# Nanobody design against PurS

The target was bacterial phosphoribosylformylglycinamidine synthase subunit PurS.

Target sequence: MKKWTVILEIFLKEGIFDPQGKTVKDALHNLGFKEVEEVRIGKVLKIDILGENKEEIISKVKKMSEIFLANPVTEDFVIRVEE

Starting nanobody, numbered sequentially: EVQLVESGGGLVQAGGSLRLFCAASGFTVDDYVVAWLRQAPGKRREWVADIKSDGNTKYADSVKDRFTISRDNAKNTVSLQMNSLKPEDTAIYFCARSDVVISGPKVPPPEEYDYWGQGTQVTVSS

Co-folded model of the target and the binder:
């Protein structure tokens, strides 16, 4: 068993309205950054987890993402193992 | 041990079709991004297509509408159906795994692959 650090990025699917992202875009326009076309907000989870190998850990974190950490209707995700 | 083994290459006439297979062991193909890349003689290796963890696919412009990447989770394989083949498709075709799990069509393909197969030769004659 080793300690693994997994980086999980979670973000809205294309086509899902992001009211927080729109609010940020509008604020950036008011500050003079009119070239900003879109802002999309997401979250990053840094997960420390015990396991025997990288493949096992990725499979587990993918499962956690699918059943709990990400909303499967509205969100997508990216998983990588930090070395 | 992670391994990727390509098969299905061969000699085919222009306009013909060929199906390549990538058999994976030591990991589950639907956990990772799995890609096909190719290297023509004297050229750099180029990305051809990939299939992401959630099943979304992406293709290089040069093969779009002619090639289809798919996977069979029960057999733990990824395949590349190649239709309307041209002499410029002649290359060694490699199956590769990224070290990144991607769920989403807008996420860019990874720049690095951690495991590669040995390659299978595809030759398209005029």
């Amino acid at each position: 068993m080793k300690k693994w650090t997994v980086i999980l990025e979670i973000f809205l699917k294309e086509g899902i309205f992001d009211p927080q992202g729109k609010t940020v875009k509008d604020a950036l326009h008011n500050l003079g950054f009119k070239e900003v076309e879109e802002v999309r907000i997401g979250k990053v989870l840094k997960i420390d987890i015990l396991g025997e190998n990288k493949e096992e850990i990725i499979s587990k974190v993918k499962k956690m993402s699918e059943i709990f950490l990400a909303n499967p209707v509205t969100e997508d995700f990216v998983i990588r193992v930090e070395e | 041990e992670v391994q990727l083994v390509e098969s299905g290459g061969g000699l085919v006439q222009a306009g013909g079709s060929l199906r390549l297979f990538c058999a994976a062991s030591g990991f589950t193909v639907d956990d990772y991004v799995v890609a096909w890349l190719r290297q023509a003689p004297g050229k750099r290796r180029e990305w051809v297509a990939d299939i992401k963890s959630d099943g979304n696919t992406k293709y290089a412009d040069s093969v779009k509408d002619r090639f289809t990447i798919s996977r069979d989770n029960a057999k733990n394989t990824v395949s590349l159906q190649m239709n309307s083949l041209k002499p410029e498709d002649t290359a060694i075709y490699f199956c590769a795994r990224s070290d990144v799990v991607i769920s989403g069509p807008k996420v860019p393909p990874p720049e690095e692959y951690d495991y590669w197969g040995q390659g299978t030769q595809v030759t398209v004659s005029s």

All structures and binding outcomes here were computed rather than measured, with outcomes reflecting a model's assessment of the interface.

## CDR2 and CDR3 beside the target strand

In round 1, the binder mutation D54G was predicted to improve binding and became the baseline. This CDR2 aspartate had sat near target D76, so removing it probably relieved charge repulsion. Glycine made no lasting contact, but binder S53 gained a hydrogen bond to target K62, and binder S103 gained one to the backbone of target F77.

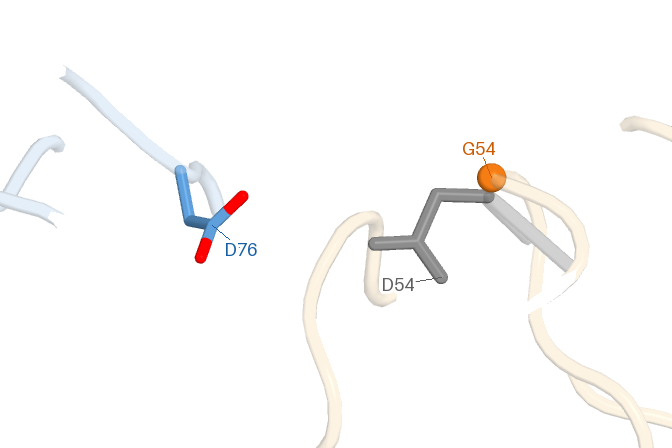
D54G near target D76, with the old side chain gray, the new one orange and target residues blue. Each close-up shows one of several predicted models, with close polar atoms joined by dashes; the text counts only contacts that most of the models share.

Round 2 tried V101I in CDR3, and predicted affinity was lower. Like valine, isoleucine lay against target I58 and I79 and paired with the I79 backbone, but binder S53 lost its bond to target K62. The extra bulk may have shifted the fit.

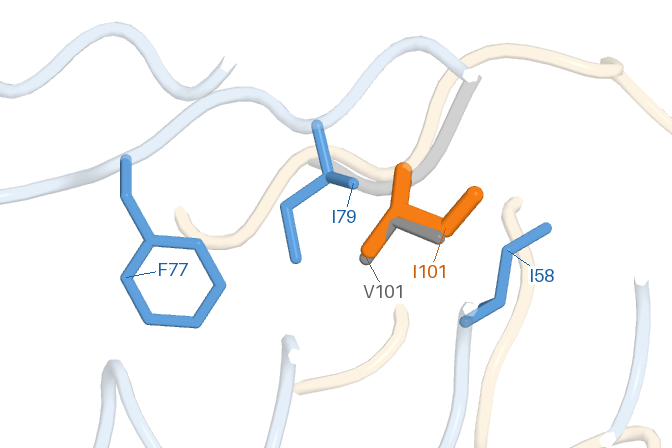
V101I with target I58, F77 and I79.

## CDR1 and the target helix

D31G+Y32R, in round 3, left predicted binding about the same and was not kept. Binder R32 retained tyrosine's contact with target I58 and added a salt bridge to target E55. However, binder G31 gave up aspartate's bonds to target S59 and K62, and binder D30 and S53 also lost theirs to K62. Gains and losses may have cancelled.

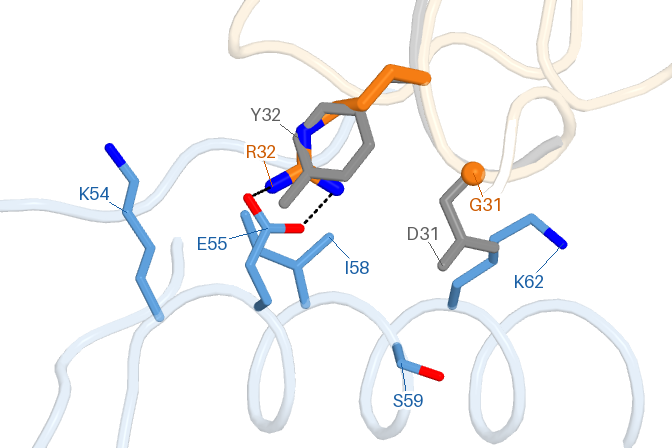
D31G+Y32R with target K54, E55, I58, S59 and K62.

Round 4's D30T made little difference to predicted affinity, so the baseline stood. The aspartate had held target K62 through a salt bridge and a backbone hydrogen bond, whereas threonine only grazed it. Those bonds seemed dispensable, perhaps because binder D31 still paired with the lysine.

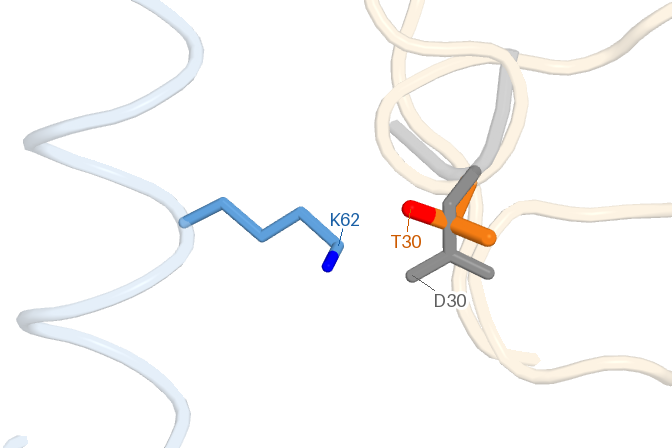
D30T beside target K62.

Round 5 combined G26R+F27Y+Y32L and was predicted to destabilize the complex. Binder R26 found no partner, Y27 remained marginal to target E55, and L32 still met target I58. Binder D30 and S53 lost their bonds to target K62, which may have outweighed new CDR3 packing on the helix. No individual mutation could be blamed.

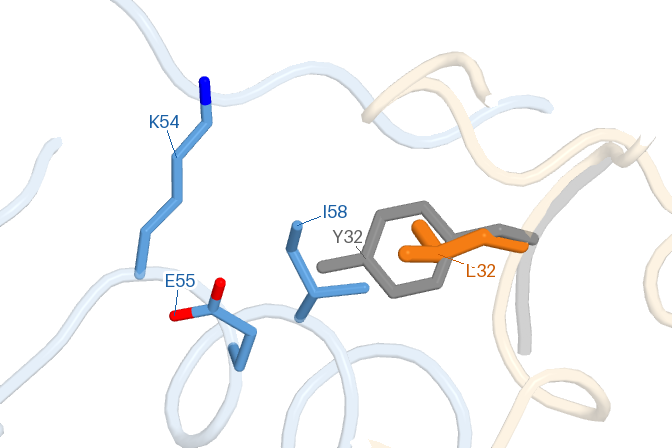
Y32L with target K54, E55 and I58.

With D31Y+G104R+D114E in round 6, predicted affinity was far lower. In the baseline, binder D31 had bonded to target S59 and K62, while in CDR3, G104 skimmed target D76 and D114 formed a salt bridge with target K54. The variant could not be placed reliably, leaving lost charge pairing and added bulk as possible causes.

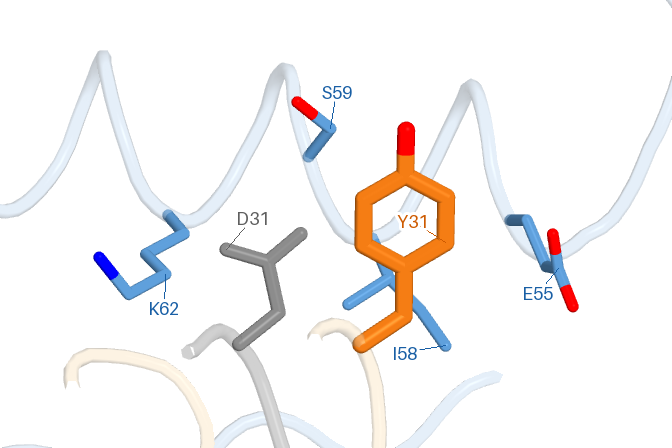
D31Y with target E55, I58, S59 and K62.

## The strand edge and its surroundings

V101S, in round 7, was predicted to stabilize the complex and was carried forward. Serine kept the backbone pairing and packing with target I79 while giving up contact with target I58, and binder S53 lost its bond to target K62. These contacts did not explain the gain, although together with V101I the result suggested that a smaller side chain let CDR3 settle against the strand.

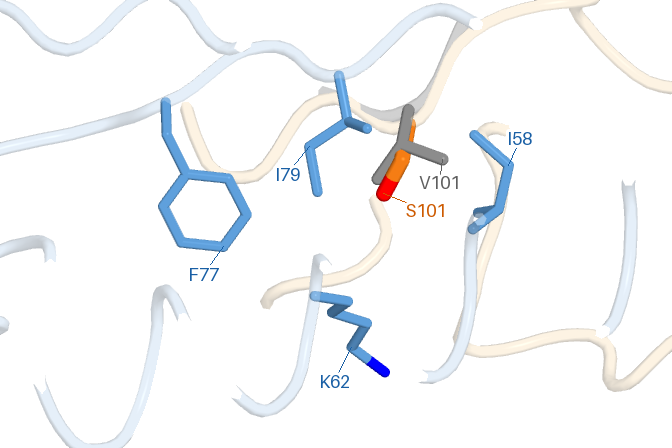
V101S with target I58, K62, F77 and I79.

Round 8 introduced S53D in CDR2, which was predicted to impair binding severely. Serine had only brushed target K62. An aspartate might have been expected to pair with that lysine, yet no dependable binding arrangement emerged. The site may have lacked the room or water exposure that a carboxylate needs.

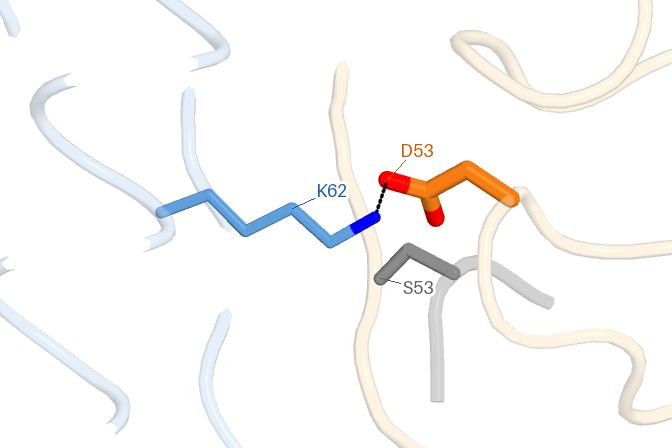
S53D beside target K62.

After E112D in round 9, predicted affinity was essentially unchanged, and glutamate stayed. Neither acid at this CDR3 position contacted the target consistently, so shortening the side chain probably had little to disturb.

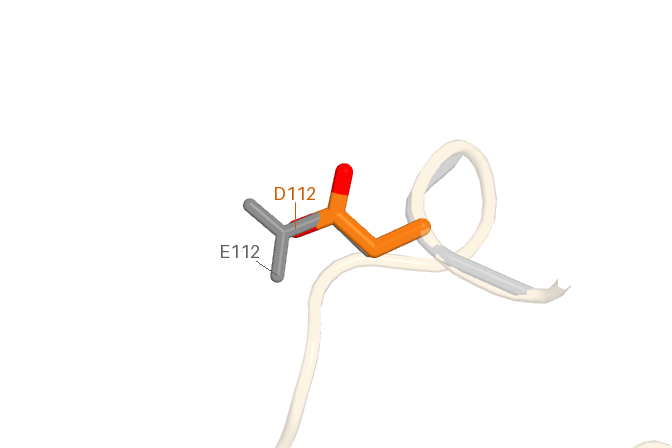
E112D, with no target residue close enough to be drawn.

Round 10's S101V+S103Y was predicted to destabilize the complex greatly. Binder S103 had hydrogen-bonded to target D76, rested against target F77, and bound the F77 backbone through both its own backbone and its hydroxyl. The variant had no trustworthy placement. Since S101V merely restored the previous baseline, tyrosine was the likely cause, perhaps being too large for this polar network.

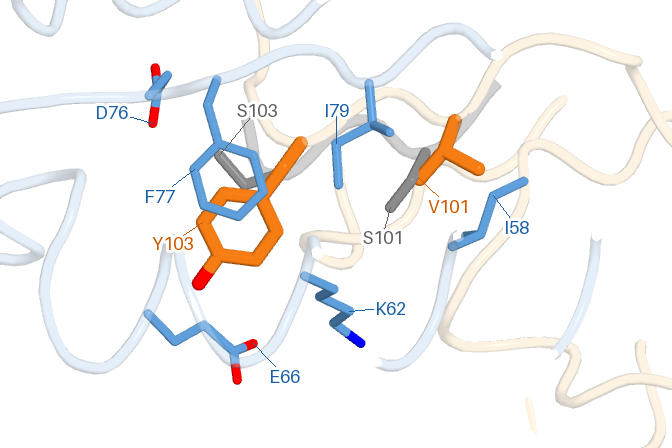
S101V+S103Y with target I58, K62, E66, D76, F77 and I79.

G104L followed in round 11, with much lower predicted affinity. This CDR3 glycine had scarcely touched target D76, yet leucine left the binding arrangement unresolved. The loop may need glycine's small size or unusual backbone angles, which would also fit the result of round 6, where G104R was included.

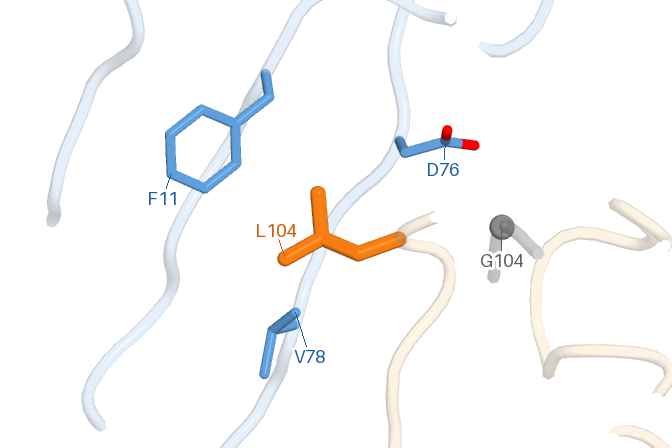
G104L with target F11, D76 and V78.

In round 12, S101V+S103V was predicted to impair binding sharply. No reliable complex was modelled, and the restored binder V101 was again unlikely to explain so large a loss. Valine at binder position 103 is much smaller than tyrosine, so branching or loss of serine's hydroxyl bonds to target D76 and F77 may also have mattered.

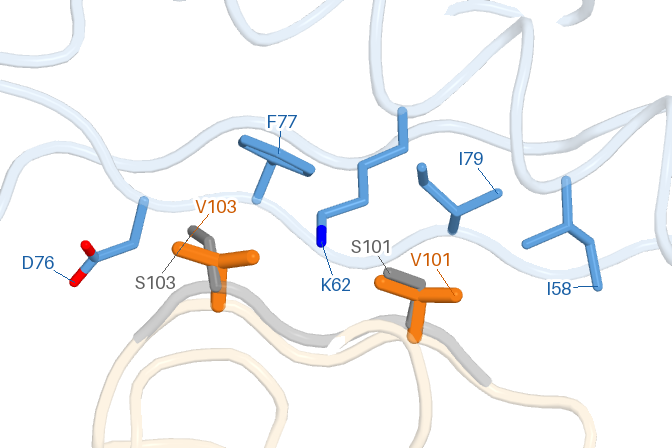
S101V+S103V with target I58, K62, D76, F77 and I79.

## Packing and charge across the helix and strand

Round 13 brought G26E+Y32F+S53T, and predicted affinity was higher, making this the baseline. Binder F32 lay against target E55 as well as I58, which tyrosine had already contacted. Binder T53 replaced serine's glancing contact with a hydrogen bond to target K62 and packing on target F77. Binder E26, like glycine, hardly reached target E55. Added packing plausibly helped, but the mutations were not tested separately.

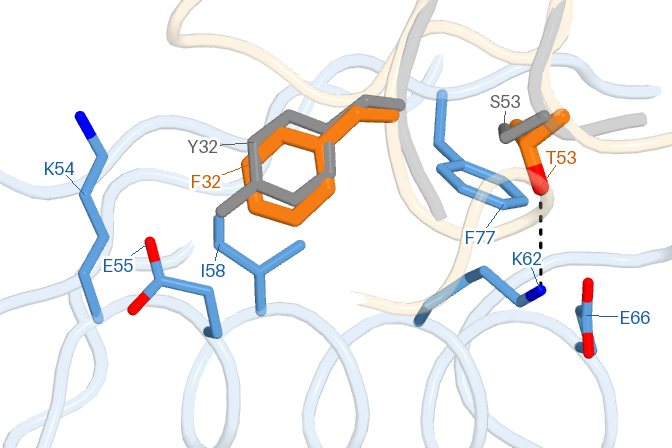
Y32F+S53T with target K54, E55, I58, K62, E66 and F77.

The CDR3 pair R97K+K106Q, in round 14, was predicted to improve binding and was adopted. Binder K97 kept arginine's salt bridge to target E55 without its closeness to the positive target K54. Binder Q106 rested on target F11, where lysine had made no stable contact. Salt bridges also shifted: binder D99 replaced D114 at target K54, and binder E112 engaged target R80. Better charge matching, the new packing or both may have contributed.

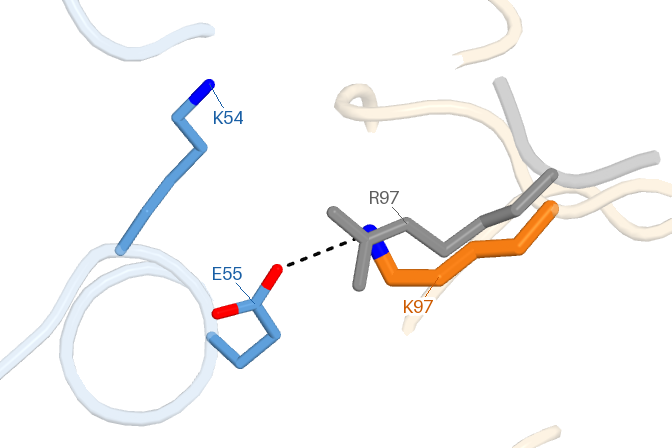
R97K with target K54 and E55.

Round 15 tested D99Y in CDR3, which lowered predicted affinity. The salt bridge to target K54 disappeared, and tyrosine only skimmed target K54, I58 and I79. The ring apparently offered too little packing to replace the charge pair.

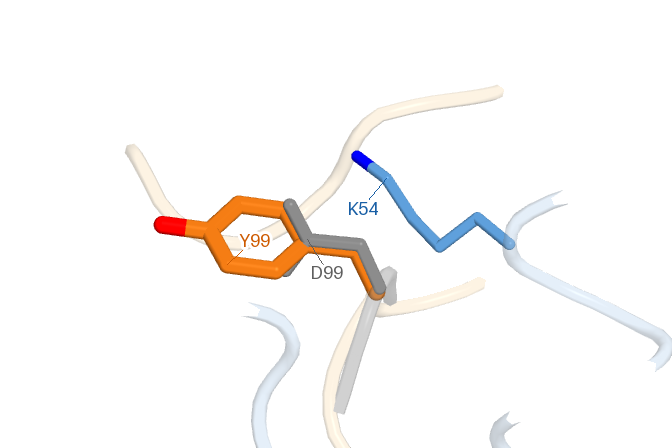
D99Y beside target K54.

V100R, in round 16, was about neutral for predicted binding and was not retained. Arginine kept valine's packing against target R80 but brought like charges together. Binder D99 and E112 lost their salt bridges, while binder D114 regained its bridge to target K54, possibly compensating in part.

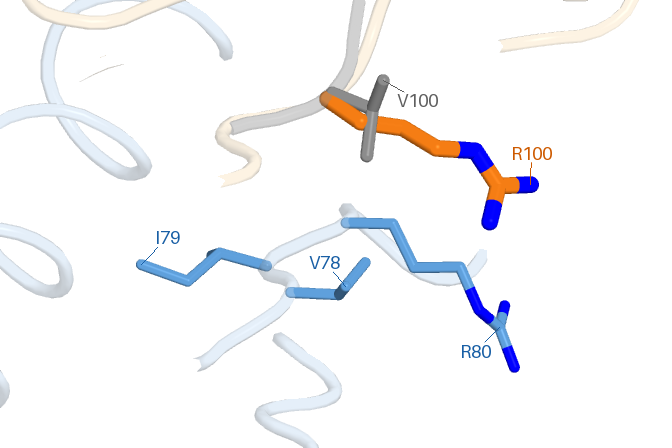
V100R with target V78, I79 and R80.

For round 17's F27G+F32Y+E112R, predicted affinity was far lower. Binder Y32 preserved the contacts with target E55 and I58, but E55 lost both the ring of binder F27 and its salt bridge with binder K97. Reversing the charge at binder position 112 also removed the bridge to target R80. Damage on either side could have contributed.

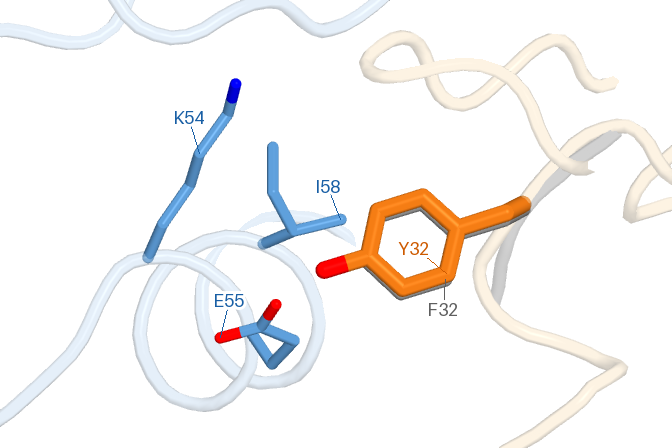
F32Y with target K54, E55 and I58.

In round 18, S103N was predicted to destabilize the complex. Asparagine kept the hydrogen bonds to the backbone of target F77, but only leaned on target D76 where serine had bonded to it. Together with the tyrosine and valine variants, this suggested that a short hydroxyl side chain best suited the site.

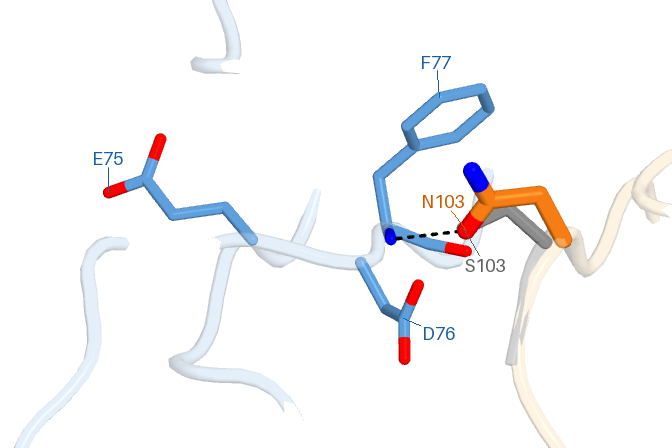
S103N with target E75, D76 and F77.

## The interface as a whole

The best design came from round 14 and carried G26E+Y32F+S53T+D54G+R97K+V101S+K106Q. Its predicted affinity was far higher than that of the starting nanobody, and its interface was modelled with confidence.

Final sequence: EVQLVESGGGLVQAGGSLRLFCAASEFTVDDFVVAWLRQAPGKRREWVADIKTGGNTKYADSVKDRFTISRDNAKNTVSLQMNSLKPEDTAIYFCAKSDVSISGPQVPPPEEYDYWGQGTQVTVSS

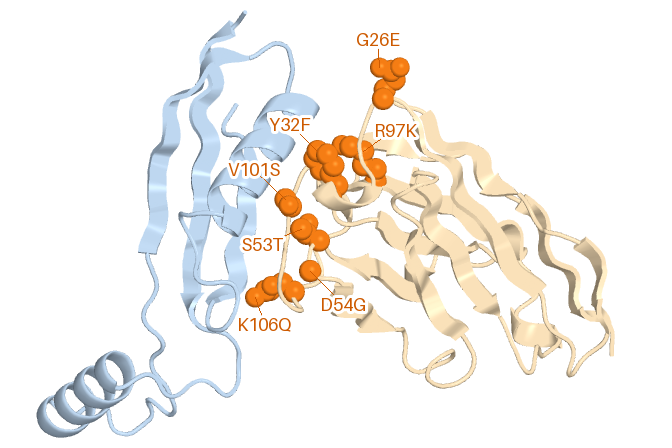
The final complex, with the target pale blue, the binder pale orange and side chains that differ from the start as orange spheres.

The predictions favored a CDR3 whose backbone paired with target F77 and I79. Along this edge, the preferred binder residues were small: serine at 101, a hydrogen-bonding serine at 103 and glycine at 104. In CDR2, glycine at 54 was preferred to an acid near target D76.

Around that core, the predictions favored complementary charges, with binder D31 at target K62, binder K97 at target E55, binder D99 at target K54 and binder E112 at target R80. The best design also placed binder F27 and F32 against the helix, T53 against target F77 and Q106 against target F11, although these were judged only in combinations.

The binder changes to avoid, on these predictions, were extra bulk at 101 or 104, replacement of S103, aspartate at 53, and trading the charge of D99 for an aromatic ring.